The binder covers a broad surface of its target, an S-protein homolog from lamiids: an aromatic patch bordered by a loop and a helix, an exposed strand edge, and a second aromatic patch beyond it. A 63-residue minibinder, it lays a helix on each patch and pairs a strand with the edge.

Target sequence: MTTTTTTTATVVVSVLSLLFHISAGETYVYDNGLKATLFPNIEITLANDYHRPIYFMCKNTDKDKKLHPLGVGETYRFNFTQVAFPMRWCFLYINSHTHGFLWVYNMRSRCTKCFWSITNFPNLYRTDRVRWERQKLFLPLGFDITQFLVRESSLWP

Starting binder sequence: QIYRFKGDGNKEFPSMFDMFDYVVNKYPDQANDPEEEYPPDSPLAQSESFRRFINELFGLDDR

Structure prediction before any mutation:
Amino acid sequence: MTTTTTTTATVVVSVLSLLFHISAGETYVYDNGLKATLFPNIEITLANDYHRPIYFMCKNTDKDKKLHPLGVGETYRFNFTQVAFPMRWCFLYINSHTHGFLWVYNMRSRCTKCFWSITNFPNLYRTDRVRWERQKLFLPLGFDITQFLVRESSLWP
Amino acid sequence: QIYRFKGDGNKEFPSMFDMFDYVVNKYPDQANDPEEEYPPDSPLAQSESFRRFINELFGLDDR
């Protein structure tokens, strides 16, 4: 019998069990290879391709607590390990008419290195489809951006 | 400094991050559906940042 009748969960368990089959000193290599296959490292790049500075804050394990500027032509890059439900948001302020939340990585994402060009809209390069996609920023009702646009802006970074 | 979200009874937060994280997770209704698609050779592909990204992605030193 050469047919495998495993479910997704069973496959994961079986692969992990095989990695504990230690006979020579290369277990670390197999473990790293399995980790990269099951839990790939995801890299998000935001590039400011707009004509003015923009501001952003992204959910990341290294967390920031404030909006940060991204100068014209600058890029911001962060990484995380893809695990179940690897949702990552960013808030972008491009201009007074264009600001809001963006899922820079969600359940539909197919990139391990995901490039976002920020113009007057965010644009994702889909390497899997060889296409650019303009995405929509989300701003829920009752969100008041003015509390973050400090008129005394010299008081924040 | 106190940050408020009026959409939920002026709920208060000690930081922008806590407020943003709450808001996004409270109202998680926007899948990233594309509004518009462009071909790979659109003007977006001319940026220095994208050229560096592509070079890194394919391991190219000089092309």

All structures and outcomes here are computed, so every verdict on binding is a prediction and none is a measurement. Substitutions are always in the binder. Residues numbered above 63 belong to the target, and lower numbers belong to the binder unless marked otherwise. Each round is compared with the current lead, initially the starting design.

What happens with F to M at position 5 and S to V at position 42? F5 rests on the target loop at G142 and F143, while S42 only grazes W132. Predicted binding is reduced. M5 keeps those partners and adds P140, V42 has no lasting contact, and the binder's E35 and E36 lose their backbone hydrogen bonds to R134. Looser strand pairing may be the cost, though either substitution could be responsible.

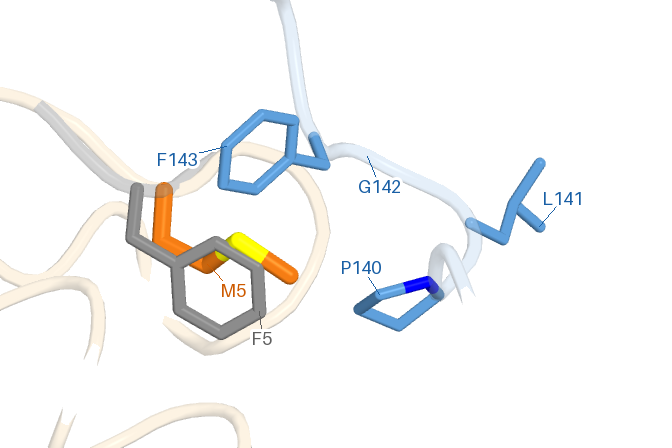
F to M at position 5, with the old side chain gray, the new one orange, and target P140, G142 and F143 blue. In every panel, a dashed line is a polar contact in that particular model; the description keeps to bonds found in a majority of the models.

How does the design take Y to S at position 38 and F to K at position 50? Y38 lies against W132 and R134, and F50, in the second helix, against F115, Y125 and W132. The pair reduces predicted binding. S38 makes new hydrogen bonds, including to N123, while K50 touches S117 and W132 but leaves F115 and Y125. Polar groups are probably poor replacements for rings on this aromatic surface.

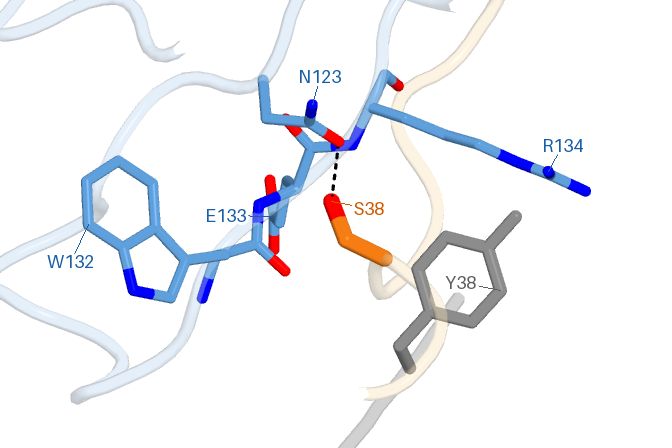
Y to S at position 38 near target N123, W132 and R134, with the old binder overlaid on the new pose.

What about M to L at position 19 with E to D at position 56? M19, in the first helix, touches F143 and F148, and E56 forms a salt bridge with R77. Predicted binding is essentially unchanged. Leucine meets the same rings, while the shorter aspartate loses the bridge, which suggests that it contributes little.

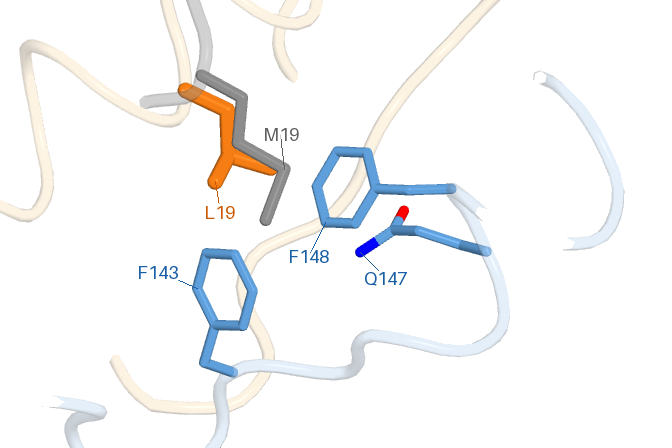
M to L at position 19, beside target F143 and F148.

What follows from P to D at position 14 and S to R at position 49? P14 has no regular partner, while S49 touches F115 and hydrogen bonds to target D49. This round leaves predicted binding about level. D14 stays free, and R49 bridges to target D49 while lying along target A47, G73, T75 and F115. The cost of ordering a long, flexible side chain may offset the added contacts.

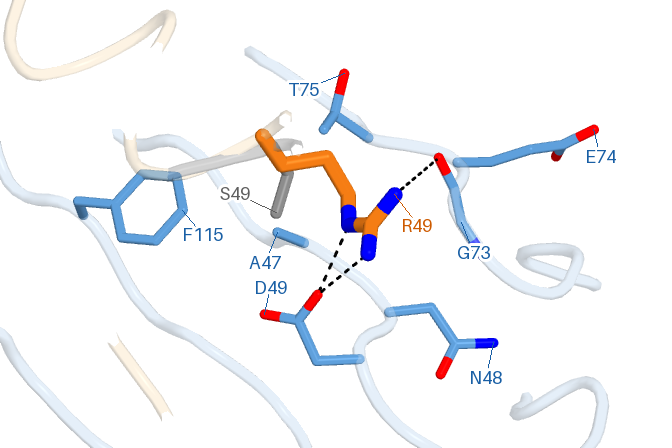
S to R at position 49, among target A47, D49, G73, T75 and F115.

Does it matter if F to M at position 20 comes with D to Y at position 33? F20 sits among target M57, W89, F91, F101, F143 and F148, whereas D33 just brushes Q135. Predicted binding hardly moves. M20 retains all those neighbours, and Y33 only skims Q135 and K136. The pocket seems to accept a flexible hydrophobic chain in place of a ring.

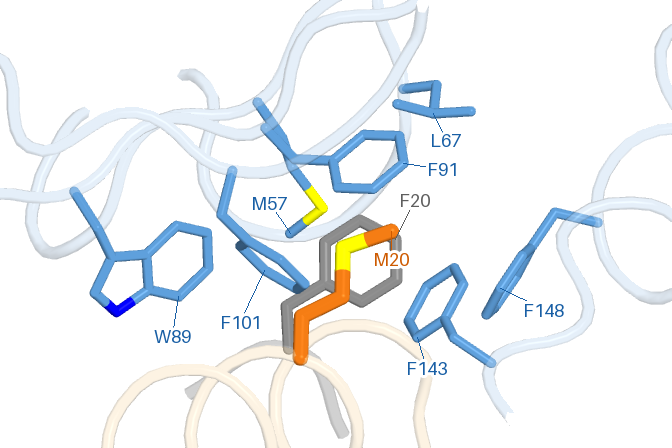
F to M at position 20, surrounded by target M57, W89, F91, F101, F143 and F148.

What comes of A to M at position 31 and F to W at position 53? A31, in a loop, makes no lasting contact, and F53, in the second helix, rests on K113 and F115. Predicted binding is improved, and this becomes the current lead. M31 reaches F101, L102 and W103, while W53 extends to Y125. Both plausibly bury more hydrophobic surface, and their shares cannot be separated.

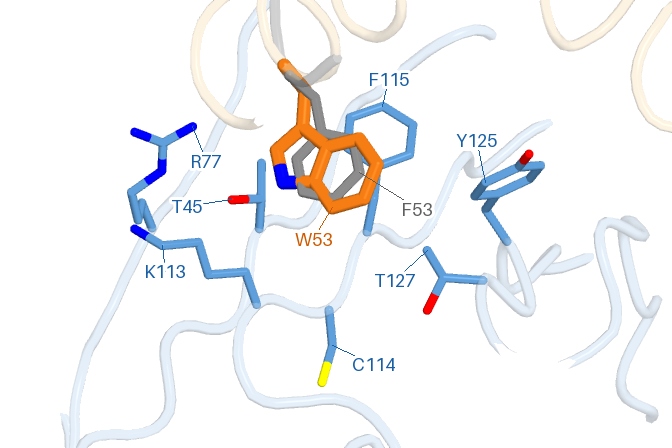
F to W at position 53, beside target K113, F115 and Y125.

How do D to W at position 21 and E to D at position 36 fare? D21 forms a salt bridge with target K59 and a hydrogen bond with W89, and E36 lies along R134 and pairs with its charge. They reduce predicted binding. W21 touches the same neighbours without the polar bonds, and D36 keeps only its backbone bond. Lost charge pairing is a possible cause, as is the bulk of tryptophan.

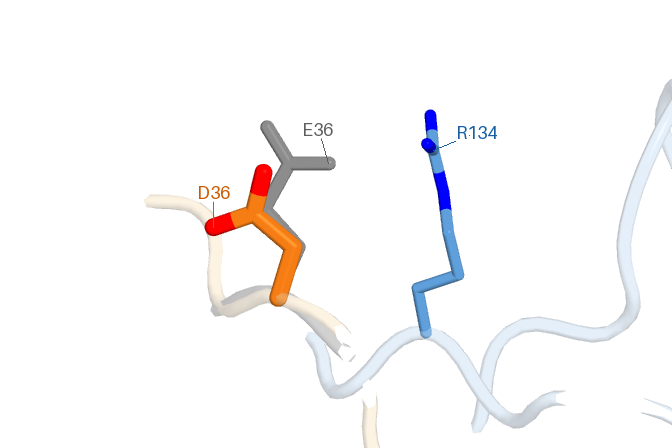
E to D at position 36, next to target R134.

What is the effect of K to L at position 6 and E to N at position 35? K6 bonds backbone to backbone with G142, and E35 does likewise with R134 while touching K136. Predicted binding stays much the same. L6 keeps its bond, which needs no particular side chain. N35 turns to R108, R126 and R129, perhaps making up for the contacts it leaves.

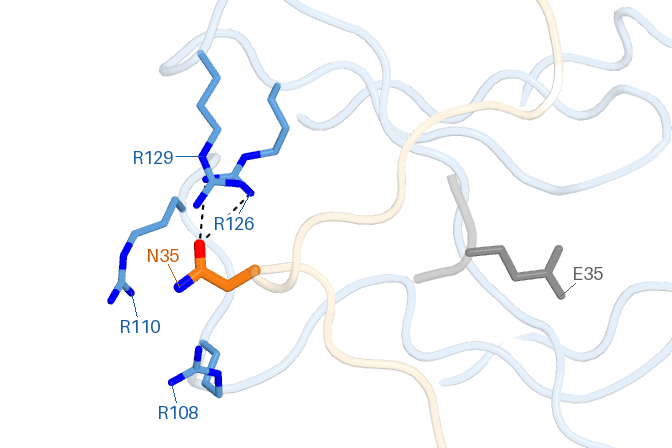
E to N at position 35 near target R108, R126 and R129, with the old binder overlaid on the new pose.

Where do M to Y at position 31 and S to W at position 49 take the design? M31 lies on F101, L102 and W103, and S49 on F115. Predicted binding is sharply reduced. The binder cannot be placed reliably, so there are no new contacts to interpret. One or both of the rigid rings may be hard to accommodate.

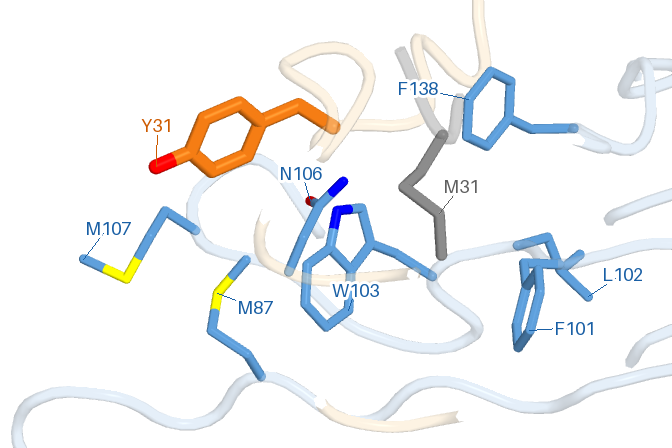
M to Y at position 31 near target F101, L102 and W103, with the variant overlaid on the earlier design's pose.

What if M to L at position 19 is paired with E to V at position 37? M19 touches F143 and F148, while E37 bridges to R129 but sits near the like charge of E133. There is no real change in predicted binding. L19 again keeps its partners, and V37 rests on R131. Removing an attraction and a repulsion together may roughly cancel.

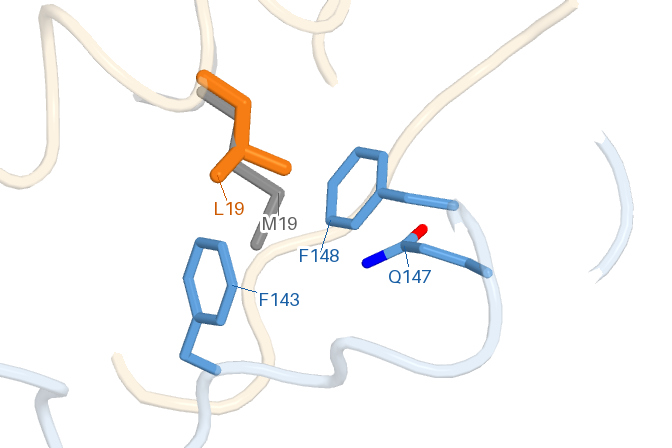
M to L at position 19, with target F143, Q147 and F148.

How does the interface respond to V to W at position 23 and S to K at position 47? V23 fits among F101, P140 and F143, and S47 hydrogen bonds to target D49. Predicted binding is greatly reduced. The binder shifts, W23 loses F101, K47 has no stable partner, and F5 leaves the target loop. Tryptophan may overfill its space, although the lost serine bond could also matter.

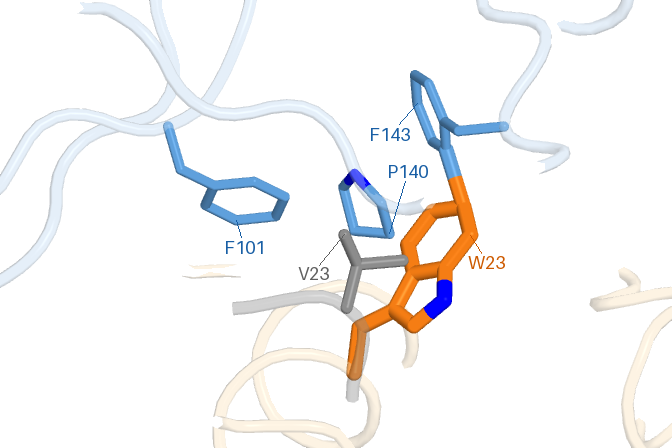
V to W at position 23, with target F101, P140 and F143.

What results from V to A at position 24 and E to S at position 36? V24, in the first helix, touches W89, F101 and W103, and E36 holds R134 through both backbone and charge. This improves predicted binding, and both substitutions join the current lead. A24 touches only W89 and S36 keeps just the backbone bond, but M31 gains contact with W89 and a backbone bond to W103. Alanine may give the methionine room to settle, though serine could contribute too. The salt bridge at position 36 looks dispensable, which points suspicion at W21 in the earlier round.

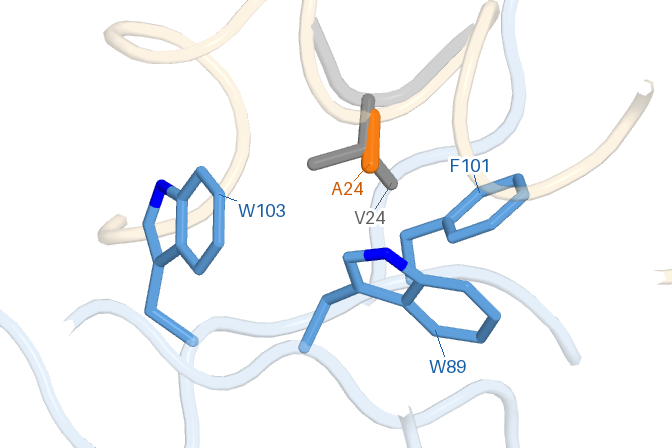
V to A at position 24, with target W89, F101 and W103.

Do D to Q at position 33 and S to R at position 49 make a difference? D33 now bonds through its backbone to Q135 and K136 and forms a salt bridge with K136, while S49 bonds to G73 and touches F115. Predicted binding is practically unchanged. Q33 keeps the backbone bonds without the bridge, and R49 again pairs with target D49. Neither charge pair seems decisive.

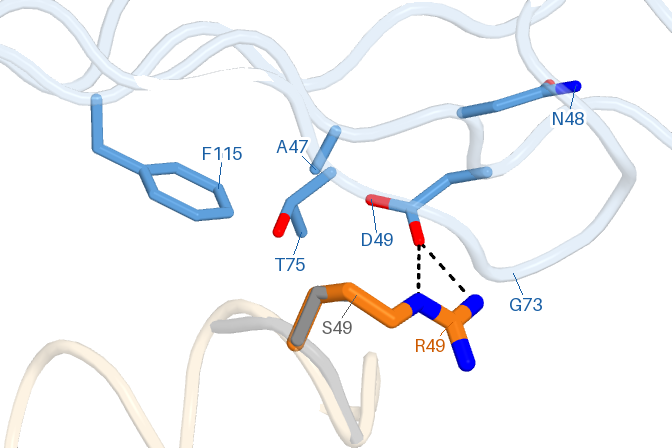
S to R at position 49, near target D49, G73 and F115.

And if D to Q at position 33 comes with P to A at position 40? D33 holds Q135 and K136, and P40 sits on V130. Predicted binding remains about where it is. Q33 preserves the backbone bonds, while A40 still touches V130 and adds a backbone bond to W132. These loop positions appear to depend little on their original side chains.

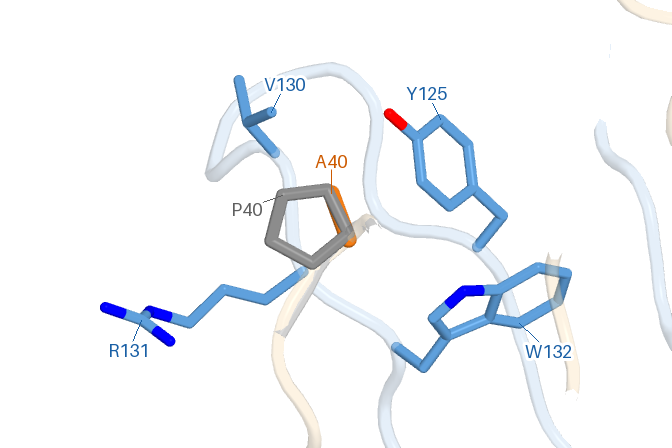
P to A at position 40, beside target V130 and W132.

What do F to H at position 5 and Y to T at position 38 bring? F5 covers P140, G142 and F143, and Y38 lies on W132 and R134, hydrogen bonding to both. A large reduction in predicted binding follows. H5 keeps its neighbours, but adjacent K6 lets go of G142, and T38 retains only its backbone bond to W132. A more polar ring and a smaller side chain probably weaken separate anchors at once.

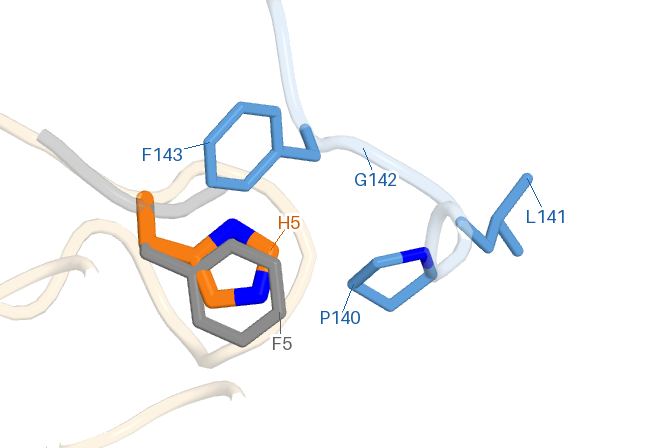
F to H at position 5, against target P140, G142 and F143.

How do S to I at position 47 and S to L at position 49 play out? S47 hydrogen bonds to target D49, while S49 bonds to the G73 backbone and touches F115. Predicted binding is strongly reduced. The binder moves, and neither new residue finds a lasting contact. The start of the second helix seems to need polar bonding, which these hydrocarbon side chains cannot supply.

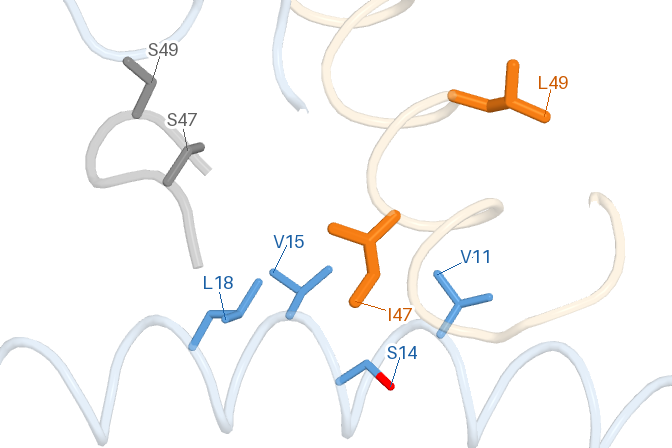
S to I at position 47 and S to L at position 49, with target V11, S14, V15 and L18 and the old binder overlaid on the new pose.

What should one expect from Y to W at position 38 and F to L at position 50? Y38 engages W132 and R134, and F50 meets F115, Y125 and W132. Together they reduce predicted binding severely. L50 keeps its partners, but W38 touches only R134, giving up both packing and backbone pairing with W132. The larger ring may fit the strand edge poorly, and leucine may fill its own site less well.

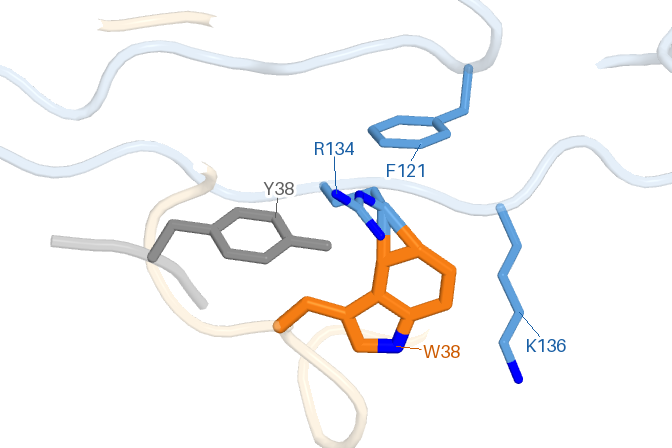
Y to W at position 38 near target F121, R134 and K136, with the old binder overlaid on the new pose.

What happens with V to I at position 23 and S to R at position 49? V23 contacts F101, P140 and F143, and S49 contacts G73 and F115. Predicted binding holds roughly steady. I23 keeps the same neighbours, and R49 once more bridges to target D49. Position 23 apparently has room for an extra carbon.

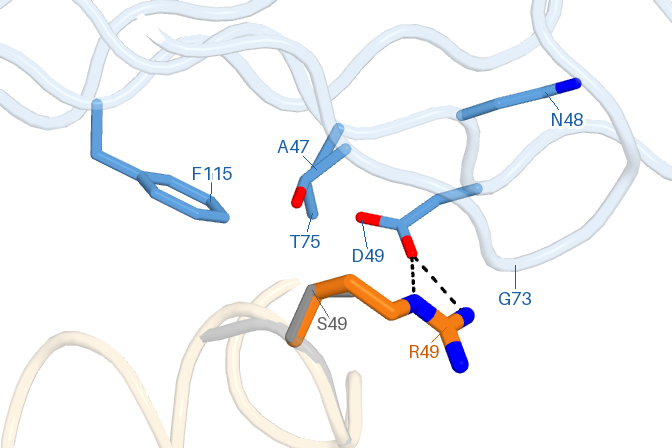
S to R at position 49 near target D49, G73 and F115, with the old binder overlaid on the new pose.

How about I to M at position 2 with Q to L at position 30? The I2 backbone hydrogen bonds to R151, and Q30 leans on F138. Predicted binding is reduced. M2 loses its hold, L30 stays on F138, and M31 gives up W89 and its backbone bond to W103. A disturbed loop around M31 may be the reason, but the contacts do not show which substitution causes it.

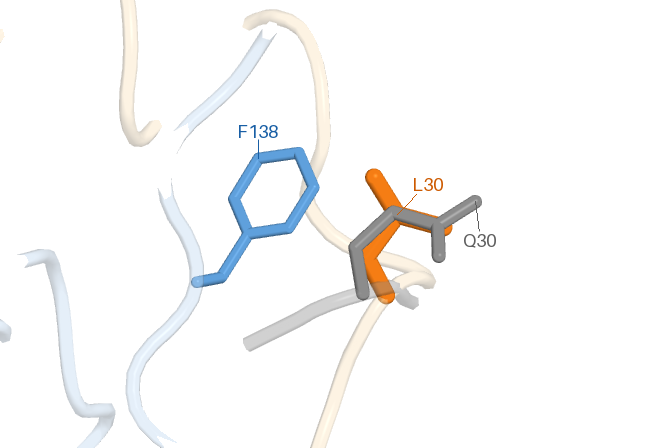
Q to L at position 30, next to target F138.

The best design overall carries V to A at position 24, A to M at position 31, E to S at position 36 and F to W at position 53. Its predicted binding is greatly improved over the start, and its interface is modelled with confidence.

Final binder sequence: QIYRFKGDGNKEFPSMFDMFDYVANKYPDQMNDPESEYPPDSPLAQSESFRRWINELFGLDDR

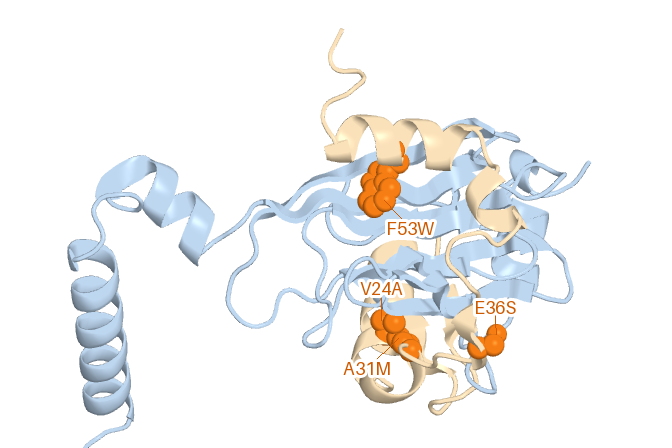
The whole final complex, with the target pale blue, the binder pale orange, and side chains that differ from the start as orange spheres.

The predictions favor a binder that covers both aromatic patches and keeps its backbone paired with target W132 and R134. On the first patch, that means phenylalanine at position 5, methionine or leucine at 19, phenylalanine or methionine at 20, valine or isoleucine at 23, and a small residue at 24 alongside methionine at 31, with aspartate at 21 facing target K59. Along the strand and second patch, they favor tyrosine at 38, phenylalanine at 50 and tryptophan at 53, with serine at 47 and serine or arginine at 49 near target D49. The salt bridges from positions 33, 36, 37 and 56 appear optional.

Because substitutions come in pairs, the warnings are inferences: avoid large rings at 21, 23, 31 and 49, purely hydrophobic side chains at 47 and 49, lysine at 47, and replacements for the aromatic residues at 5, 38 and 50.